# Mutating a nanobody against Brachyspira spore coat polysaccharide biosynthesis protein F

The target was spore coat polysaccharide biosynthesis protein F from Brachyspira, or possibly one domain of it. The site combined a helical surface bearing aromatic side chains with neighbouring loops rich in polar and acidic residues.

Target sequence: MKKIVIILASRLGSTRLPQKALKPMANCDSMLELIIKRLRSSKRANDVIVATEEKSYEAFKNIFDKLKCSYFVGSEEDVLNRYRKAAEEFNADIVVRATGDNPLVSVKALDMIIDYHIEKNADLSHYDLLPYGSGVEVINYEALKIADDNSKDAFEHEHITQYHYRNPDKFKIENPEVKEEFAMPELRTTVDTIEDYNNVCKIFEKYNNDIYVDVDTIISDIRNGR

Starting nanobody: QVQLVESGGGLVQAGGSLRLSCAASGATFSSYAMTWFRQAPGKEREFVAAVSKSGKYTTYLPSVKGRFTISRDNAKNTVYLQMSSLKPEDTAVYYCGGLAPAGSRGPEFYAYWGQGTQVTVSS

Structures and outcomes were all computed rather than measured, with each effect judged by comparing predicted interfaces. Numbering ran sequentially along each chain, without an antibody scheme.

Initially, the nanobody's CDR2 supplied hydrogen bonds: Lys53 to the backbone of target Asn175, Ser54 to target Glu177, and Tyr57 to target Glu180. Its CDR3 rested against target Asp128, Phe155, His159, Tyr165, Arg166 and Pro168. Each mutant was built on, and compared with, the best design so far, called the working design.

## 1. Ala102→Gly and Phe109→Met

Computed binding went down sharply with Ala102→Gly and Phe109→Met in CDR3, and neither was kept. Binder Ala102 had leaned on target Asp128, and binder Phe109 on target Phe155 and His159. The mutant could not be placed reliably. A looser loop or the missing aromatic ring might have been responsible, but the effects were not separated.

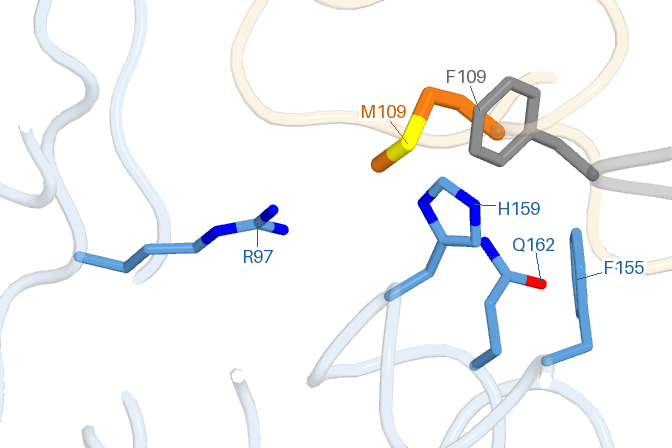
Phe109→Met near target Arg97, Phe155, His159 and Gln162, with the old side chain gray, the new one orange and target residues blue. Here and below, any dashes link polar atoms that lie close in one sampled model; the text follows the consensus of the predictions, so the two can differ.

## 2. Ser52→Gln and Gly103→Val

Pairing Ser52→Gln in CDR2 with Gly103→Val in CDR3 sent computed binding far down, so the starting sequence stayed. Binder Ser52 had grazed target Asp128, Leu129 and Glu177, while binder Gly103 just reached target Tyr132. No dependable binding arrangement emerged, perhaps because one or both larger side chains lacked room.

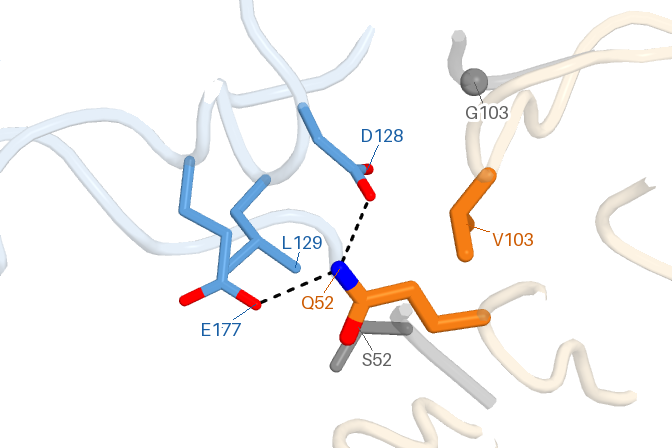
Ser52→Gln and Gly103→Val, with target Asp128, Leu129 and Glu177.

## 3. Tyr57→His

With Tyr57→His in CDR2, computed binding went down, and the mutation was dropped. The tyrosine had covered target Leu129 and hydrogen-bonded to target Glu180. A shorter, more polar histidine may have suited the leucine less well, although the mutant's placement was too uncertain to assign new contacts.

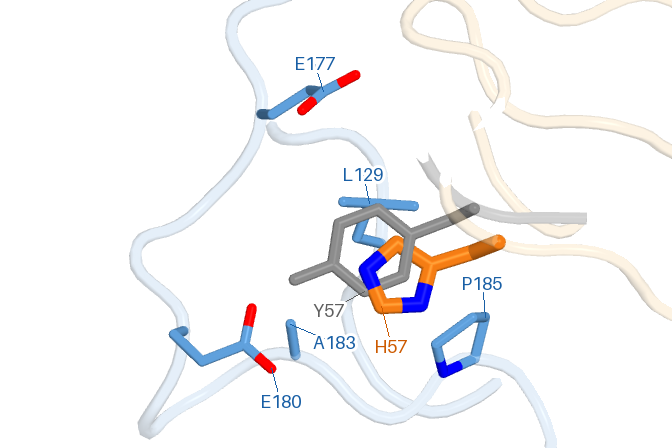
Tyr57→His, with target Leu129, Glu177, Glu180, Ala183 and Pro185.

## 4. Tyr32→Phe and Gly106→Glu

Pairing Tyr32→Phe in CDR1 with Gly106→Glu in CDR3 sent computed binding far up, and this mutant became the working design. Binder Tyr32 had brushed target Pro168; the phenylalanine, lacking its hydroxyl, held no consistent contact. Binder position 106 had none before or after. Elsewhere, binder Phe109 gained packing against target Gln162. These contacts did not explain so large a gain, and neither mutation could be credited alone.

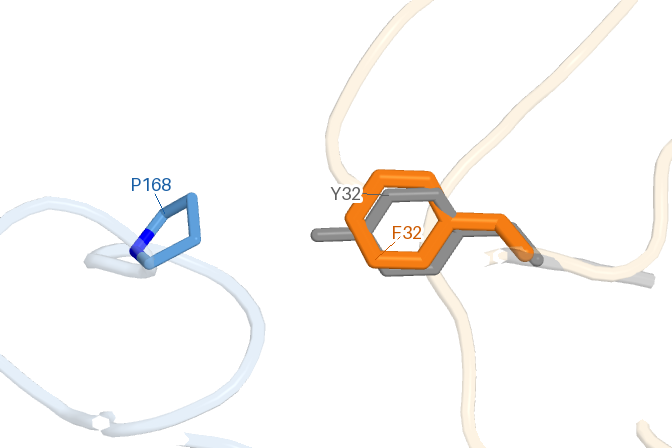
Tyr32→Phe, with target Pro168.

## 5. Ser31→Gly

Computed binding went up with Ser31→Gly in CDR1, which was carried forward. The serine had made no lasting contact, whereas glycine lightly touched target Asn175. Removing the side chain may have let the loop settle closer. Consistent with that, binder Phe32 lay against target Ile173 and Asn175 in the new working design.

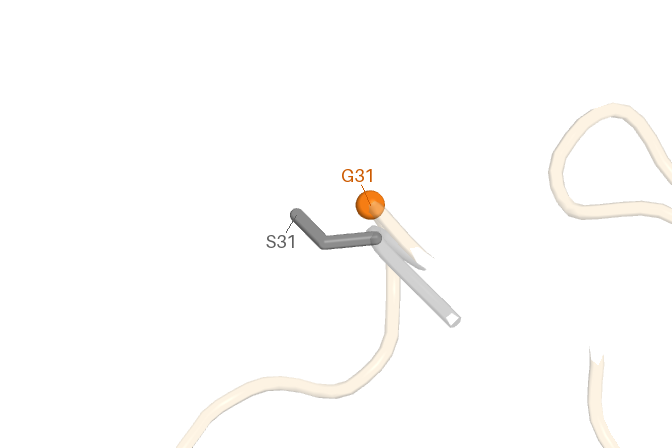
Ser31→Gly, with no target residue near enough to be drawn.

## 6. Pro101→Tyr

Pro101→Tyr in CDR3 drove computed binding steeply down and was discarded. The proline had sat against target Tyr165; tyrosine kept that contact and added target His126, while binder Tyr57 reached target Ala183. However, binder Phe32 left target Ile173 and Asn175, and binder Ser52 lost the hydrogen bond it had by then formed with target Glu177. The bulky ring apparently gained local contact by shifting the other loops.

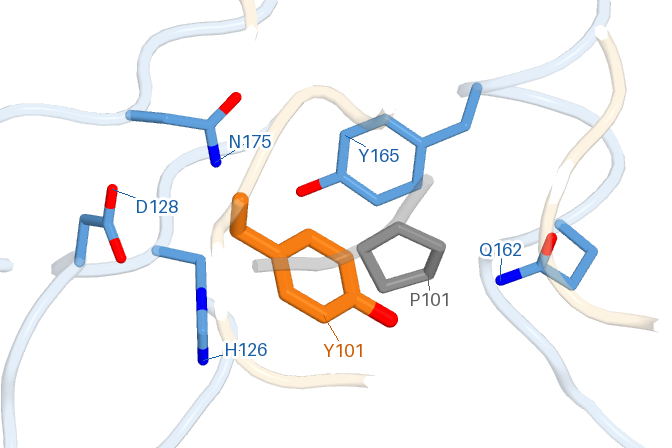
Pro101→Tyr, with the old binder laid onto the new pose, among target His126, Asp128, Gln162, Tyr165 and Asn175.

## 7. Phe32→Leu

After Phe32→Leu in CDR1, computed binding went down, so phenylalanine stayed. Leucine still met target Asn175 but no longer reached target Ile173. The hydrogen bond from binder Ser52 to target Glu177 also disappeared, though the backbone of binder Glu108 gained one to target Arg166. The smaller side chain probably spanned this patch less well than a flat ring.

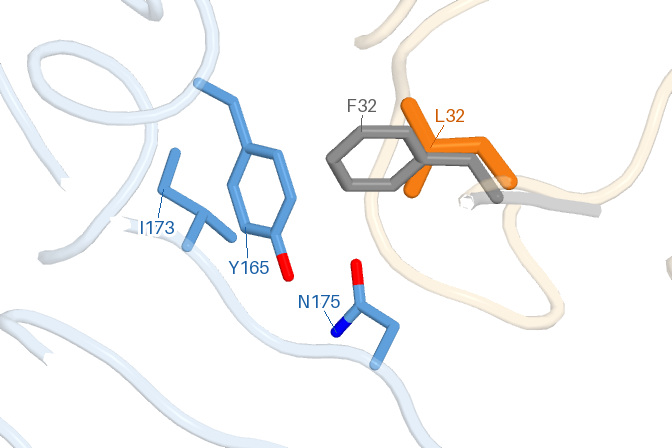
Phe32→Leu, with target Tyr165, Ile173 and Asn175.

## 8. Pro101→Trp

Computed binding went down heavily with Pro101→Trp, leaving the working design unchanged. Proline had fitted against target Tyr165, but the tryptophan mutant gave no trustworthy complex. Together with the tyrosine result, this suggested that the position had little room for large aromatics, or relied on proline's backbone constraint.

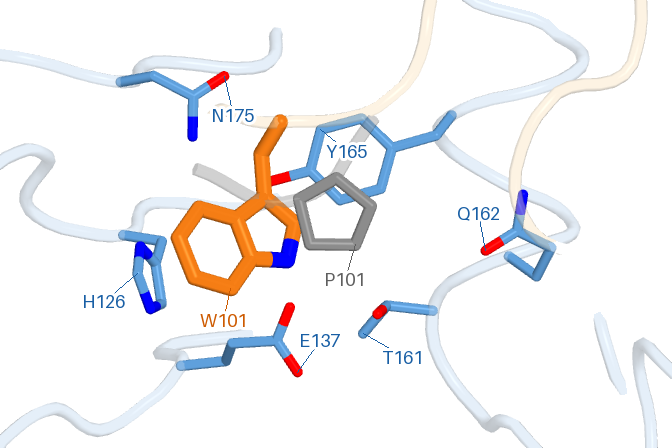
Pro101→Trp, with target His126, Glu137, Thr161, Gln162, Tyr165 and Asn175.

## 9. Ala102→Pro

Ala102→Pro in CDR3 moved computed binding up and joined the working design. Alanine had touched target Asp128 and made a backbone hydrogen bond to target His126. Proline gave up that bond but nestled against target His126, Tyr127, Asp128 and Asn175. Its compact ring plausibly filled the space better while stiffening the loop.

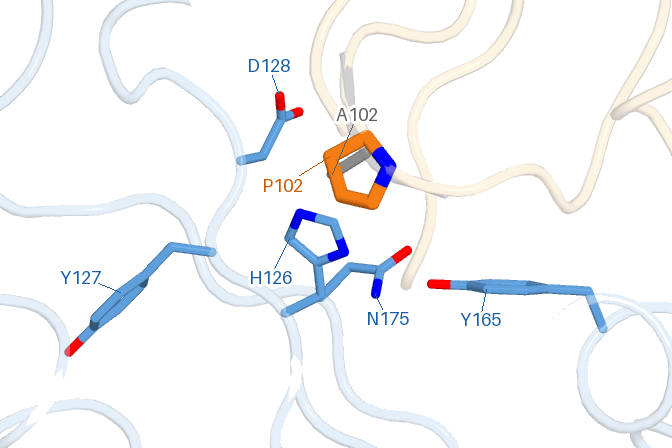
Ala102→Pro, with target His126, Tyr127, Asp128, Tyr165 and Asn175.

## 10. Gly31→His and Leu99→Asn

With Gly31→His in CDR1 and Leu99→Asn in CDR3, computed binding went down, and both were set aside. Histidine lost glycine's light touch on target Asn175. Asparagine traded leucine's nonpolar contact with target Pro168 for a hydrogen bond to the backbone of target Tyr165.

Elsewhere, binder Lys56 formed a salt bridge with target Glu180, and binder Tyr57 and Pro101 reached target Ala183 and Gln162, respectively. But binder Phe32 came off target Ile173 and Asn175, and binder Ala111 off target Arg166. The lost packing seemed to outweigh the gains, with neither mutation isolated as the cause.

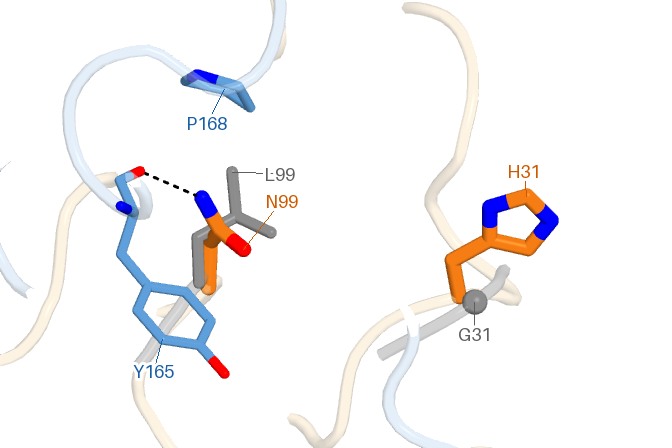
Leu99→Asn and Gly31→His, with target Tyr165 and Pro168.

## 11. Tyr57→Phe and Pro102→Leu

Tyr57→Phe in CDR2 together with Pro102→Leu in CDR3 took computed binding far down, and neither was retained. Phenylalanine preserved tyrosine's packing against target Leu129 and Pro185. Leucine only skimmed target Asp128 and Leu129, giving up proline's close fit. That pointed toward binder position 102, although a cost from removing the tyrosine hydroxyl could not be excluded.

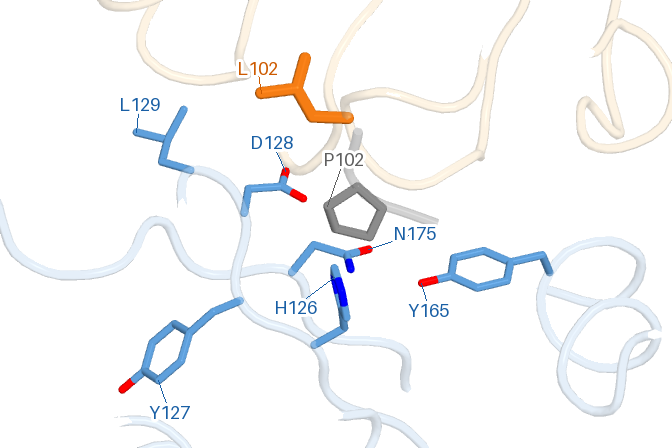
Pro102→Leu, with target His126, Tyr127, Asp128, Leu129, Tyr165 and Asn175.

## 12. Ser52→Gly

Computed binding held roughly steady with Ser52→Gly in CDR2, and the working design kept its serine. Glycine lost the hydrogen bond to target Glu177, leaving faint contact with that residue and target Asp128. The bond appeared dispensable, possibly because binder Lys53 and Ser54 also engaged the same glutamate.

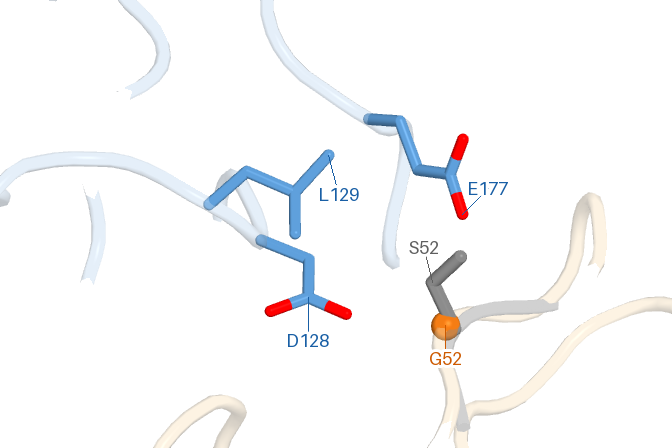
Ser52→Gly, with target Asp128, Leu129 and Glu177.

## 13. Phe32→Leu alongside Pro102

When Phe32→Leu was made in the design carrying Pro102, computed binding again went down, and the mutation was dropped. Phenylalanine had bridged target Ile173 and Asn175, whereas leucine now made no persistent contact. New packing of binder Tyr57 against target Ala183 and binder Leu99 against target Tyr165 evidently did not compensate, which strengthened the case for phenylalanine.

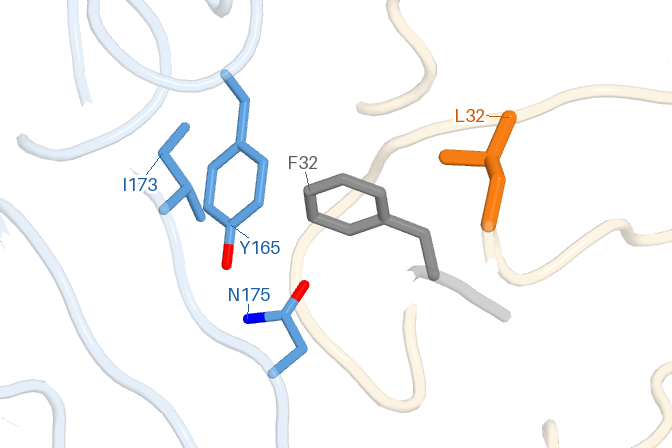
Phe32→Leu, shown beside target Tyr165, Ile173 and Asn175.

## 14. Leu99→Phe and Phe109→His

The CDR3 pair Leu99→Phe and Phe109→His brought computed binding down sharply and was not kept. Binder Phe99 retained target Pro168 and added target Tyr165 and Ile173. Binder His109 kept target Phe155 and Gln162, adding a backbone hydrogen bond to the latter, but lost target His159. Binder Phe32 lost target Ile173 and Asn175, and binder Ala111 lost target Arg166. The new phenylalanine may have displaced Phe32, or the polar histidine may have suited the aromatic patch poorly.

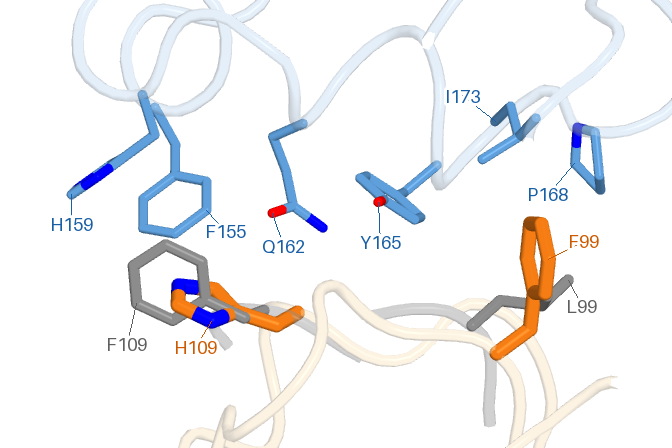
Phe109→His and Leu99→Phe, with target Phe155, His159, Gln162, Tyr165, Pro168 and Ile173.

## 15. Gly31→Val

With Gly31→Val in CDR1, computed binding went down, so glycine remained. Valine found no stable contact to replace glycine's brush with target Asn175, and binder Phe32 slipped off target Ile173. Serine, valine and histidine (in a double mutant) had each fared worse than glycine, suggesting that a side chain here hindered the neighbouring ring's approach.

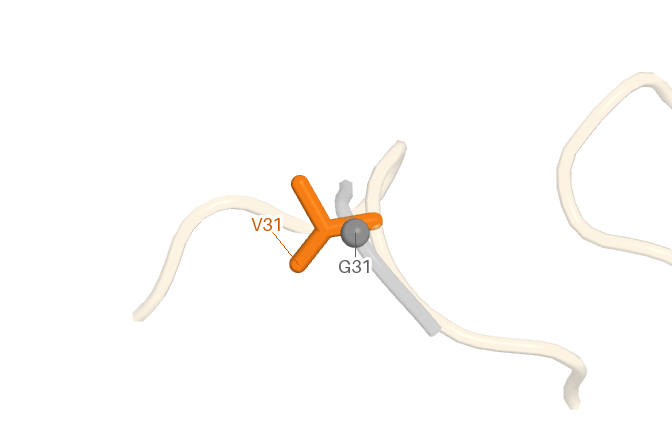
Gly31→Val, with no target residue close enough to appear.

## The resulting design

The best design was mutant 9, carrying Ser31→Gly, Tyr32→Phe, Ala102→Pro and Gly106→Glu. Its computed binding was far above that of the starting nanobody, and its interface was predicted with confidence.

Final nanobody: QVQLVESGGGLVQAGGSLRLSCAASGATFSGFAMTWFRQAPGKEREFVAAVSKSGKYTTYLPSVKGRFTISRDNAKNTVYLQMSSLKPEDTAVYYCGGLAPPGSREPEFYAYWGQGTQVTVSS

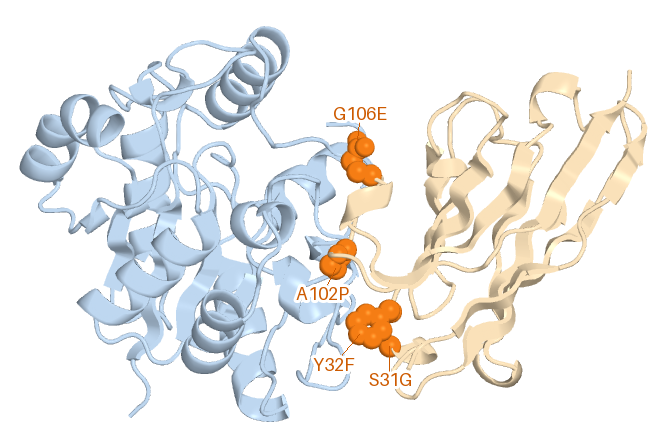
The whole final complex, with the target pale blue, the binder pale orange and side chains that differ from the start as orange spheres.

## What the predictions favored

In the binder's CDR3, the predictions favored compact, rigid residues at the centre: Pro101 against target Tyr165, and Pro102 against target His126, Tyr127, Asp128 and Asn175. Around them, hydrophobic side chains did most of the packing, with Leu99 and Tyr112 on target Pro168, Ala111 on target Arg166, and Phe109 on target Phe155, His159 and Gln162.

In CDR1, they favored Gly31 beside Phe32, whose ring lay across target Ile173 and Asn175. In CDR2, Lys53 and Ser54 supplied hydrogen bonds around target Asn175 and Glu177, though neither was varied, and Tyr57 covered target Leu129 and Pro185. Binder Ser52 tolerated glycine, and the role of binder Glu106 remained unresolved.

The predictions disfavored large aromatics at binder position 101, valine at 31, leucine at 32 and histidine at 57. Replacing Leu99, Pro102 or Phe109, or enlarging Ser52 and Gly103, also fared poorly, though these were tried only in pairs. Whenever new contacts came at the expense of Phe32's packing, computed binding went down.